How does an antibody hold a surface where greasy side chains lie right beside charged ones? The hydrophobic patches need close, well-shaped cover, while any charge that loses its water needs a partner in return. That was the problem posed by our target, a DUF6894 domain-containing protein from Phyllobacterium, or possibly one domain of it. Every structure and binding outcome here was computed, not measured.

The target sequence: MPLFRFVFDEGEGLDAITPIAFPDHEAAIDAAHKAAKESLIDAVIEGYDPTTWVVRIYNEPGELLKTIFVSDLLRTKTE

The starting antibody Fv: VH: QVQLQQSGPGLVKPSGTLSLTCAVSGASISRHNLWSWVRQSPGRGLEWIGGILSRGITQYSPSLKSRVTMSVDQPKNQFSLHLTSVTAADTAVYYCAREDSYIDYWGQGTLVTVSS VL: DIQLTQSPSSLSVSVGDRVTITCRASQAIHDDLAWYQQKPGKAPKLLLYAADTLQSGVPSRFSGSGSGTDFTLTISSLQPEDFATYYCQHEGLPAFFGGGTKVEIK

Predicted starting complex, target first:
């Protein structure tokens, strides 16, 4: 299974976690969305402002696959 | 200073469930680290069982995935291991651990024996 | 899944010897490899991470090298306290260990 890297940018520096194996990049992106949601919940509980927080997903060679903006999880779905 | 204190029974009957808890002091388990379980038996050396991140990212060893679950009790600052349908092959010293790409803190170890 | 193969499985050596232990990954993992020392009855202790970076408090006679698939732990002049079992571990998930290398007194 290919390896992916997640980088959490939560305003106090970058928090890169160890490479994680997923079946494909779609599965890795799904996990990153879940992680962004957990970061938002933790920010609300702890009183942080998450409007600038992002989660970035890279493949094994280091290419950026996706940037998830935590603020996008706060948007009203009016479309 | 971070300390990991393990608890749980050291004897489990065959086909039963192995359950261990790791209490964390000196750090919060809710963010930034991977919390894992490792076991060691004479026939297998060190075996990584699985781990969880406070951000909901989890992974288990493929060989144990069908029998293992891990959980976090955030108010108590604890995380737990459950391994079902145990056999004599699951007899080992179990360690909880904190990882930051590598394991930087280990629990004291718990010998769990699977025997009648 | 990434498999780590350590060699040799055991060594008989004398104080002062240069010791070389290898770890081979089943696929390239960059420098995402850690080395641990374990003495009987104790939890393992981190020696090196990122293949070649020495953990604080670890003697300089320990060194690491490699990237990609082939990694080496070297003890330049073995001391009496270095008789132990050594493990490599992948610094990614799943965080599998190598099978270990037991370093024994000759």
């Amino acid at each position: 299974m290919p390896l992916f890297r997640f980088v959490f940018d939560e305003g106090e520096g970058l928090d890169a976690i160890t490479p994680i194996a997923f079946p494909d990049h779609e599965a890795a992106i799904d996990a990153a969305h879940k992680a962004a949601k957990e970061s938002l919940i933790d920010a609300v509980i702890e009183g942080y402002d998450p409007t600038t927080w992002v989660v970035r997903i890279y493949n094994e060679p280091g290419e950026l696959l996706k940037t998830i903006f935590v603020s996008d999880l706060l948007r009203t779905k009016t479309e | 200073q971070v300390q990991l204190q393990q608890s749980g029974p050291g004897l489990v009957k065959p086909s039963g469930t192995l359950s261990l808890t790791c209490a964390v002091s000196g750090a919060s388990i809710s963010r930034h680290n991977l919390w894992s379980w490792v076991r060691q038996s004479p026939g297998r050396g060190l075996e990584w069982i699985g781990g969880i991140l406070s951000r909901g990212i989890t992974q288990y060893s493929p060989s144990l995935k069908s029998r293992v679950t891990m959980s976090v009790d955030q108010p108590k600052n604890q995380f737990s291991l459950h391994l079902t349908s145990v056999t004599a092959a699951d007899t080992a010293v179990y360690y909880c651990a904190r990882e930051d790409s590598y394991i930087d803190y280990w629990g004291q170890g718990t010998l769990v024996t699977v025997s009648s | 899944d990434i498999q780590l193969t350590q060699s040799p499985s055991s060594l008989s050596v004398s104080v002062g010897d240069r010791v070389t232990i290898t770890c081979r990954a089943s696929q390239a993992i960059h420098d995402d490899l850690a080395w641990y020392q374990q003495k009987p009855g104790k939890a393992p202790k981190l020696l090196l991470y990122a293949a070649d970076t020495l953990q604080s408090g670890v003697p300089s006679r320990f060194s690491g090298s490699g990237s990609g698939t082939d990694f080496t732990l070297t003890i330049s002049s073995l001391q009496p306290e270095d008789f132990a079992t050594y493990y490599c571990q992948h610094e990614g998930l799943p965080a599998f260990f190598g099978g270990g290398t037991k370093v024994e007194i000759k």

Numbering ran sequentially along each chain, with no antibody scheme, and binder residues are marked VH or VL. In the starting model, VH faced target residues including E10, D15 and I17, while VL met the backbone from T18 to A21 and reached L3, R5 and E60. Each trial made one substitution in the parent, the best design up to that point.

## Trial 1: VH position 31

We began with R to N at position 31 of VH, in CDR-H1, where the arginine formed a salt bridge with target E10. When this went into the binder, predicted affinity fell, and the parent stayed. The variant had no reliable pose to inspect, but a short, neutral asparagine presumably could not replace that charge pair.

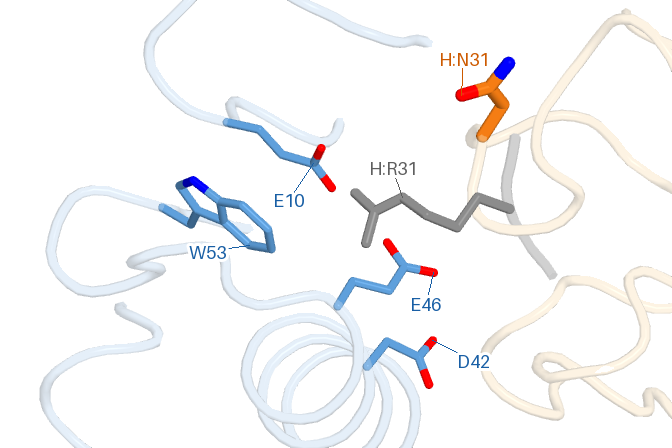
VH R to N at position 31, with the old side chain gray, the new one orange, and target E10, D42, E46 and W53 blue. Dashes in these pictures mark polar contacts in a single prediction; the text follows the consensus of the predictions, so the two can differ.

## Trial 2: VH position 101

Next came S to Y at position 101 of VH, in CDR-H3, where the serine only grazed target T18. Honestly, this mutant looked like an improvement in predicted binding, and it became the parent. The tyrosine lay against target I17, T18 and P19, so its broad ring probably covered surface that serine had left open.

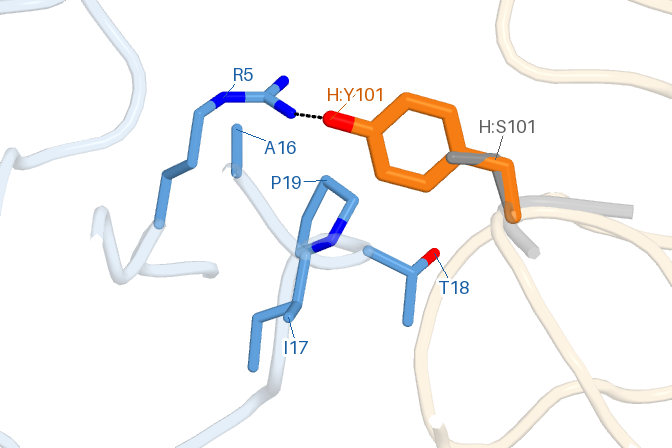
VH S to Y at position 101, with target I17, T18 and P19.

## Trial 3: VL position 32

This substitution was D to V at position 32 of VL, in CDR-L1. The aspartate just brushed target P19 in the parent, though it had paired with target R5 in the starting model. Predicted affinity went down sharply, and the valine was dropped. No dependable pose emerged, so my guess is that an acid was needed within reach of R5.

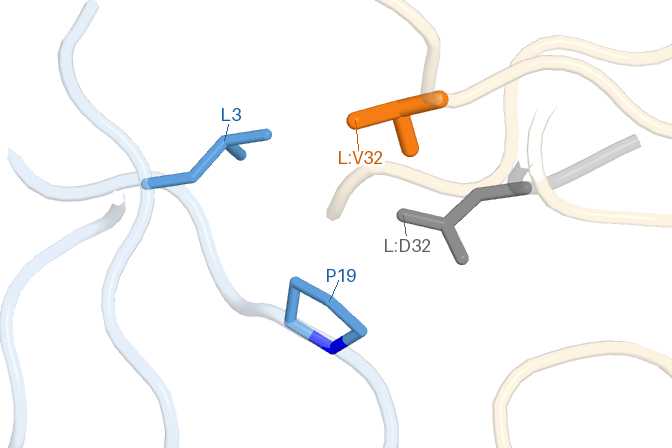
VL D to V at position 32, with target L3 and P19.

## Trial 4: VH position 29

Then came I to R at position 29 of VH, a CDR-H1 residue without lasting target contact. What this did to predicted binding was strengthen it, giving us a new parent. The arginine made no lasting contact either. VH R55, however, traded a salt bridge with target E38 for one with E10 and settled against target F8 and A35, while VH H32 let go of E10. The benefit may have been indirect, through loop shape or overall charge.

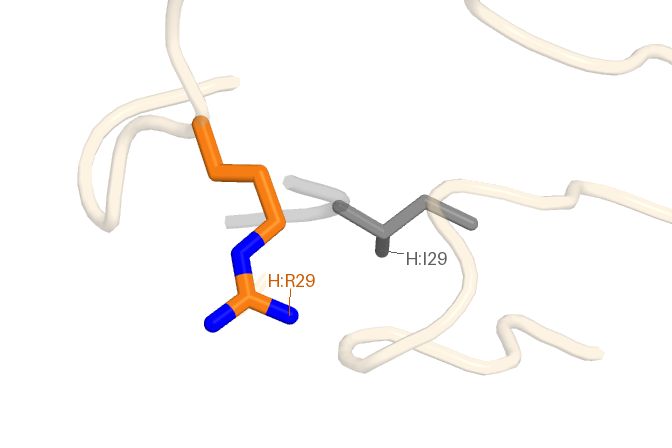
VH I to R at position 29, with the old binder laid onto the new pose and no target residue near enough to draw.

## Trial 5: VH position 53

In CDR-H2 we had L to R at position 53 of VH, where the leucine lightly touched target T18 and I20. Here was the call: predicted binding was far down, so the leucine stayed. The variant could not be placed with confidence. A long, charged side chain was probably a poor match for this largely nonpolar stretch.

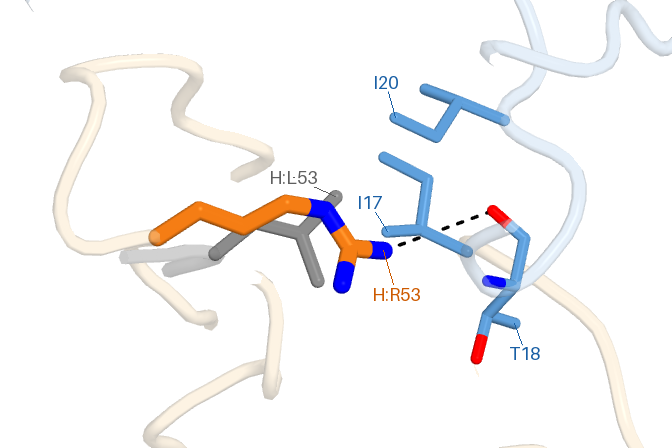
VH L to R at position 53, with target I17, T18 and I20.

## Trial 6: VH position 30

Back in CDR-H1 came S to Y at position 30 of VH, where the serine had no consistent target contact. With tyrosine in the binder, predicted affinity held about level, and the parent was retained. The ring only skimmed target L14, and VH H32 regained its hold on target E10. The extra bulk apparently found little to cover.

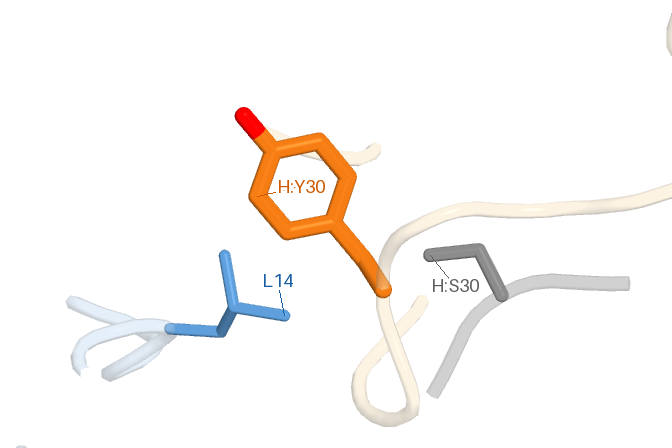
VH S to Y at position 30, with target L14.

## Trial 7: VH position 34

The next substitution was L to I at position 34 of VH, another CDR-H1 residue with no regular target contact. This mutant looked like a step forward in the predictions and became the parent. The isoleucine rested on target T18. VH S30 gained a hydrogen bond to target D15 and VH H32 engaged target E10, while VH R55 left target F8, E10 and A35. Moving the side chain's branch closer to the backbone may have improved the loop's fit.

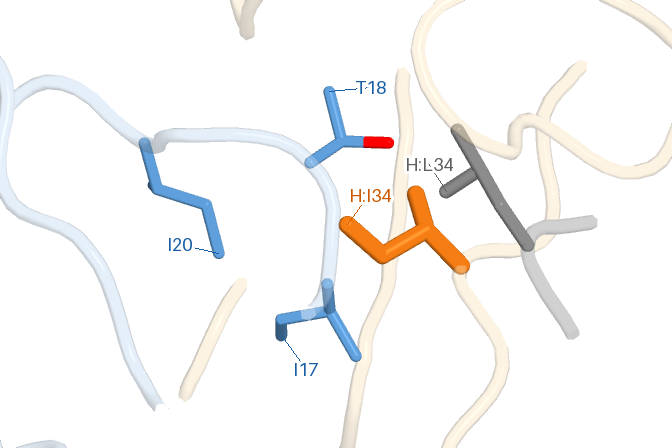
VH L to I at position 34, with target I17, T18 and I20.

## Trial 8: VL position 91

In CDR-L3 came E to Q at position 91 of VL, where the glutamate grazed target T18 and P19. Predicted affinity for this variant went down, and it was set aside. Glutamine grazed the same residues. Elsewhere, VL gained contacts with target M1 and P19, while VH lost contacts with D15, I17 and I20. Removing the charge may have tilted the Fv, but the local contacts offered no explanation.

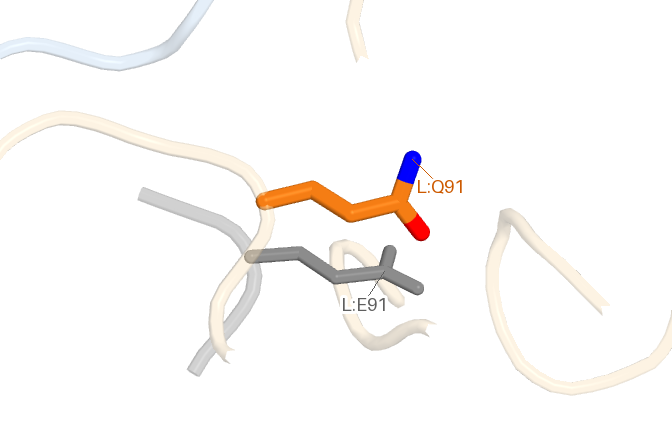
VL E to Q at position 91, with no target residue near enough to draw.

## Trial 9: VH position 99

The same exchange was made in CDR-H3, E to Q at position 99 of VH, which had only marginal contact with target T18. Its effect on predicted binding was to weaken it greatly, so the glutamate stayed. Glutamine was just as marginal, but T18 lost its hydrogen bond to the backbone of VH Y101 and bonded to the backbones of VL E91 and G92 instead. Perhaps the charge had helped organize CDR-H3.

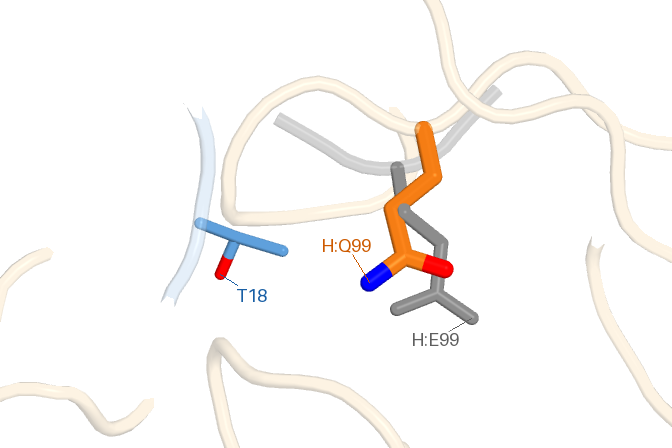
VH E to Q at position 99, with target T18.

## Trial 10: VH position 101

Then came a reversion, Y to S at position 101 of VH. The tyrosine covered target I17, T18 and P19, and its backbone hydrogen-bonded to T18. The computed call was that binding was down, and the tyrosine was kept. Serine once more hardly reached T18, and VL L93 also slipped off that residue. This supported the idea that the ring's coverage mattered, even in the altered parent.

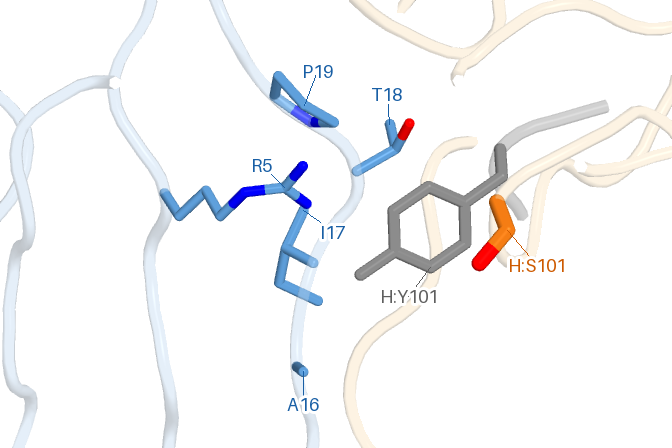
VH Y to S at position 101, with target I17, T18 and P19.

## Trial 11: VL position 92

Next was G to M at position 92 of VL, where the CDR-L3 glycine lay just in touch with target T18 and P19. Once methionine went in, predicted affinity fell steeply, and the parent stood. There was no trustworthy pose. The loop may have lacked room for a side chain, or needed backbone angles that glycine adopts most easily.

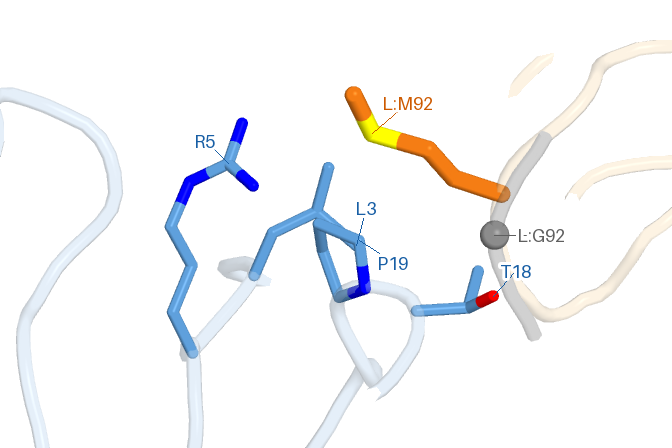
VL G to M at position 92, with target L3, R5, T18 and P19.

## Trial 12: VH position 56

In CDR-H2 came G to N at position 56 of VH, where the glycine brushed target K34. Frankly, this looked like a step backward for predicted binding, and it was not kept. The asparagine leaned on target E38 and hydrogen-bonded to it, but VH I57, Q59 and Y101 lost their packing on target F22, I20 and I17, respectively. The new polar contact seemed to cost more hydrophobic fit than it was worth.

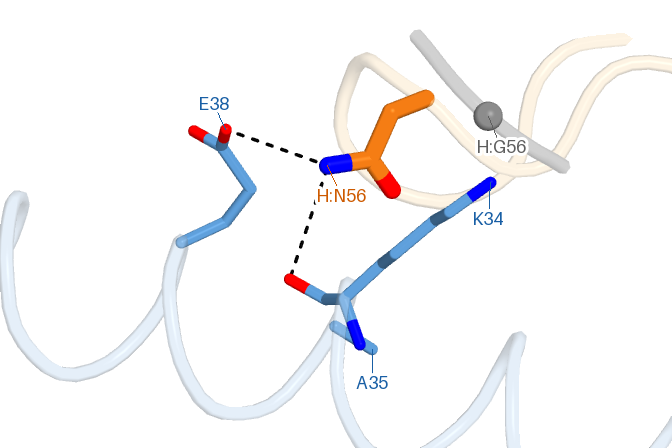
VH G to N at position 56, with target K34, A35 and E38.

## Trial 13: VL position 93

This trial made L to Y at position 93 of VL, in CDR-L3. The leucine sat against target T18 and I20, with backbone-to-backbone hydrogen bonds to P19 and A21. Predicted affinity dropped, so the leucine remained. Tyrosine kept the backbone bonds and I20 but lost T18, and the pose shifted, rearranging the CDR-H1 contacts. The flat ring probably fitted less well than the branched leucine.

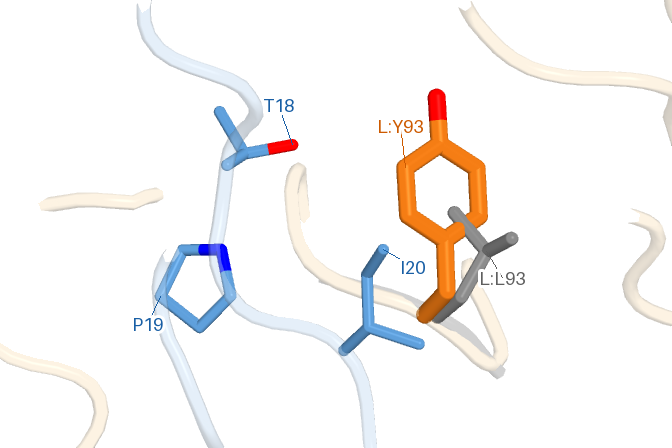
VL L to Y at position 93, with target T18, P19 and I20.

## Trial 14: VH position 56

We returned to the glycine near target K34 with G to D at position 56 of VH. What this did was weaken predicted binding, leaving the parent in place. The aspartate sat close to the like charge of target E38, and packing on target I17 and I20 was lost again. Repulsion may have contributed, but since neutral asparagine also fared worse, giving up glycine was the likelier shared cause.

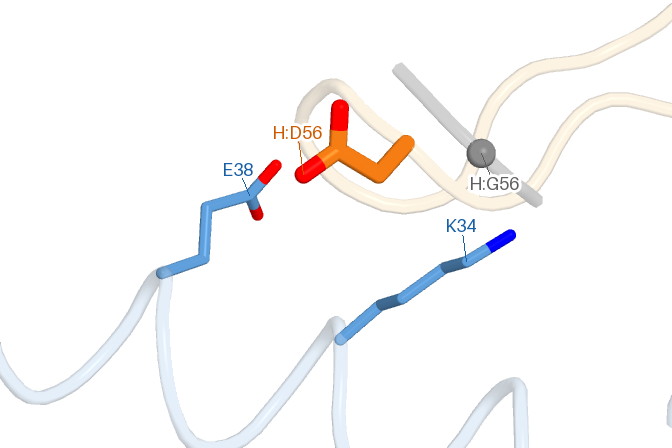
VH G to D at position 56, with target K34 and E38.

## Trial 15: VH position 31

Then came R to A at position 31 of VH. In this parent, the arginine paired with target E10 and also lay against target Y48 and W53. The prediction here was that binding was far down, and the arginine stayed. Alanine managed only a faint touch on target D15. Like asparagine earlier, it lacked both the charge and the reach that had probably made arginine useful among acidic and aromatic neighbors.

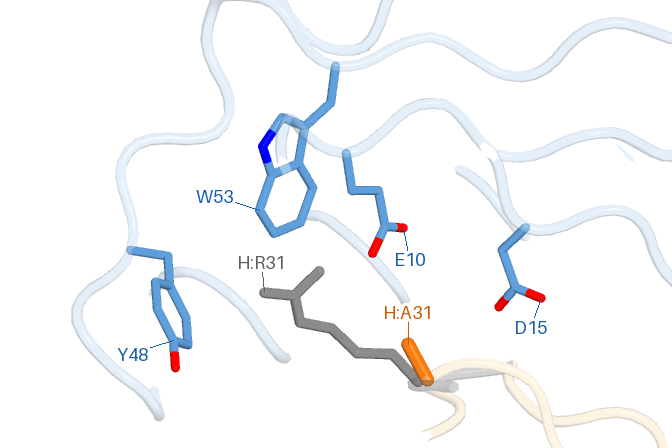
VH R to A at position 31, with target E10, D15, Y48 and W53.

## Trial 16: VL position 93

Next was L to W at position 93 of VL, replacing the leucine on target T18 and I20. When tryptophan went in, predicted affinity fell a long way, and it was discarded. Like tyrosine, it preserved the backbone bonds and I20 contact but lost T18. VH also lost contacts with target I20, F22 and D42. Both results suggested a space poorly shaped for aromatic rings.

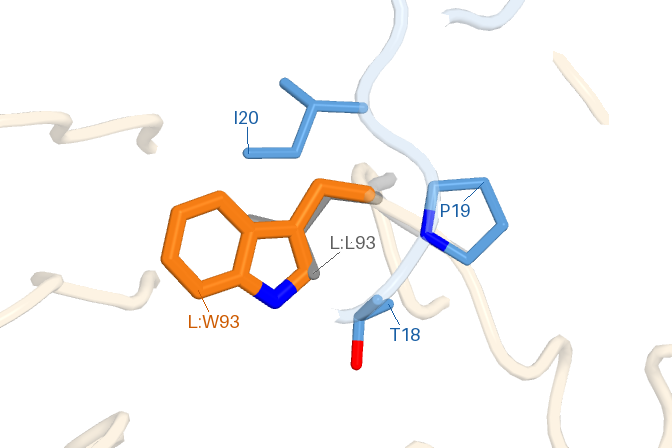
VL L to W at position 93, with target T18, P19 and I20.

## Trial 17: VH position 54

In CDR-H2 came S to M at position 54 of VH, where the serine scarcely met target E38. This mutant looked like a setback in predicted binding, and the parent was kept. Methionine nestled against target F8, A35 and E38. However, VH I57 left target F22, and T18 lost both its hydrogen bond to VH Y101 and its packing with VL L93. Filling one spot apparently unseated contacts elsewhere.

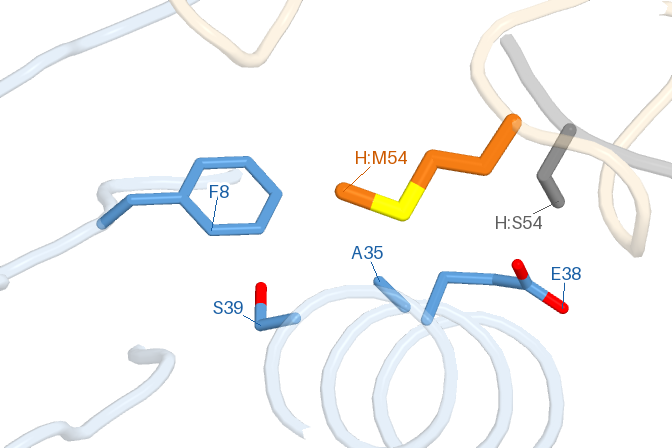
VH S to M at position 54, with target F8, A35, E38 and S39.

## What the target wanted

The best design came from trial 7 and carried three VH substitutions: I to R at position 29, L to I at position 34, and S to Y at position 101. Its predicted binding was far better than that of the starting Fv, though the modelled interface was only moderately confident.

The final sequence: VH: QVQLQQSGPGLVKPSGTLSLTCAVSGASRSRHNIWSWVRQSPGRGLEWIGGILSRGITQYSPSLKSRVTMSVDQPKNQFSLHLTSVTAADTAVYYCAREDYYIDYWGQGTLVTVSS VL: DIQLTQSPSSLSVSVGDRVTITCRASQAIHDDLAWYQQKPGKAPKLLLYAADTLQSGVPSRFSGSGSGTDFTLTISSLQPEDFATYYCQHEGLPAFFGGGTKVEIK

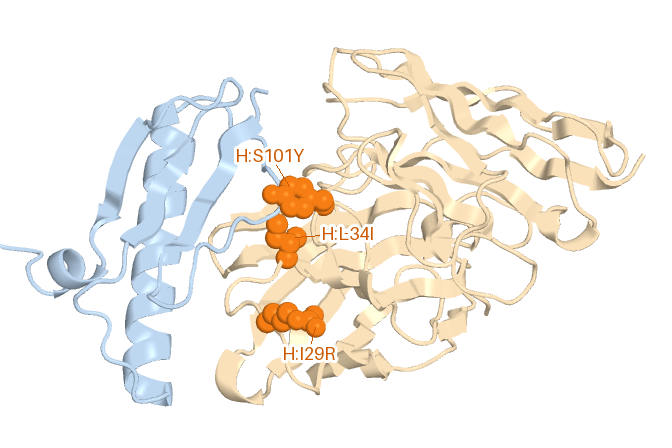
The final complex, with the target pale blue, the binder pale orange, and side chains that differ from the start as orange spheres.

The predictions favored close cover of target I17 through A21: an aromatic ring at VH 101 and branched aliphatic residues at VH 34, VH 53 and VL 93, with the last also pairing backbone to backbone. Around that center, they favored arginine at VH 31 for target E10, Y48 and W53, and aspartate at VL 32 near target R5. VH H32, I57 and Q59 and VL H30 and H90 added modelled contacts but were never varied.

Away from firm contact, the predictions preferred arginine at VH 29, glutamate at VH 99 and VL 91, and small residues at VH 54, VH 56 and VL 92. They argued against putting a positive charge at VH 53, aromatic rings at VL 93, or larger side chains at those small positions, where even a new contact did not make up for the fit lost elsewhere.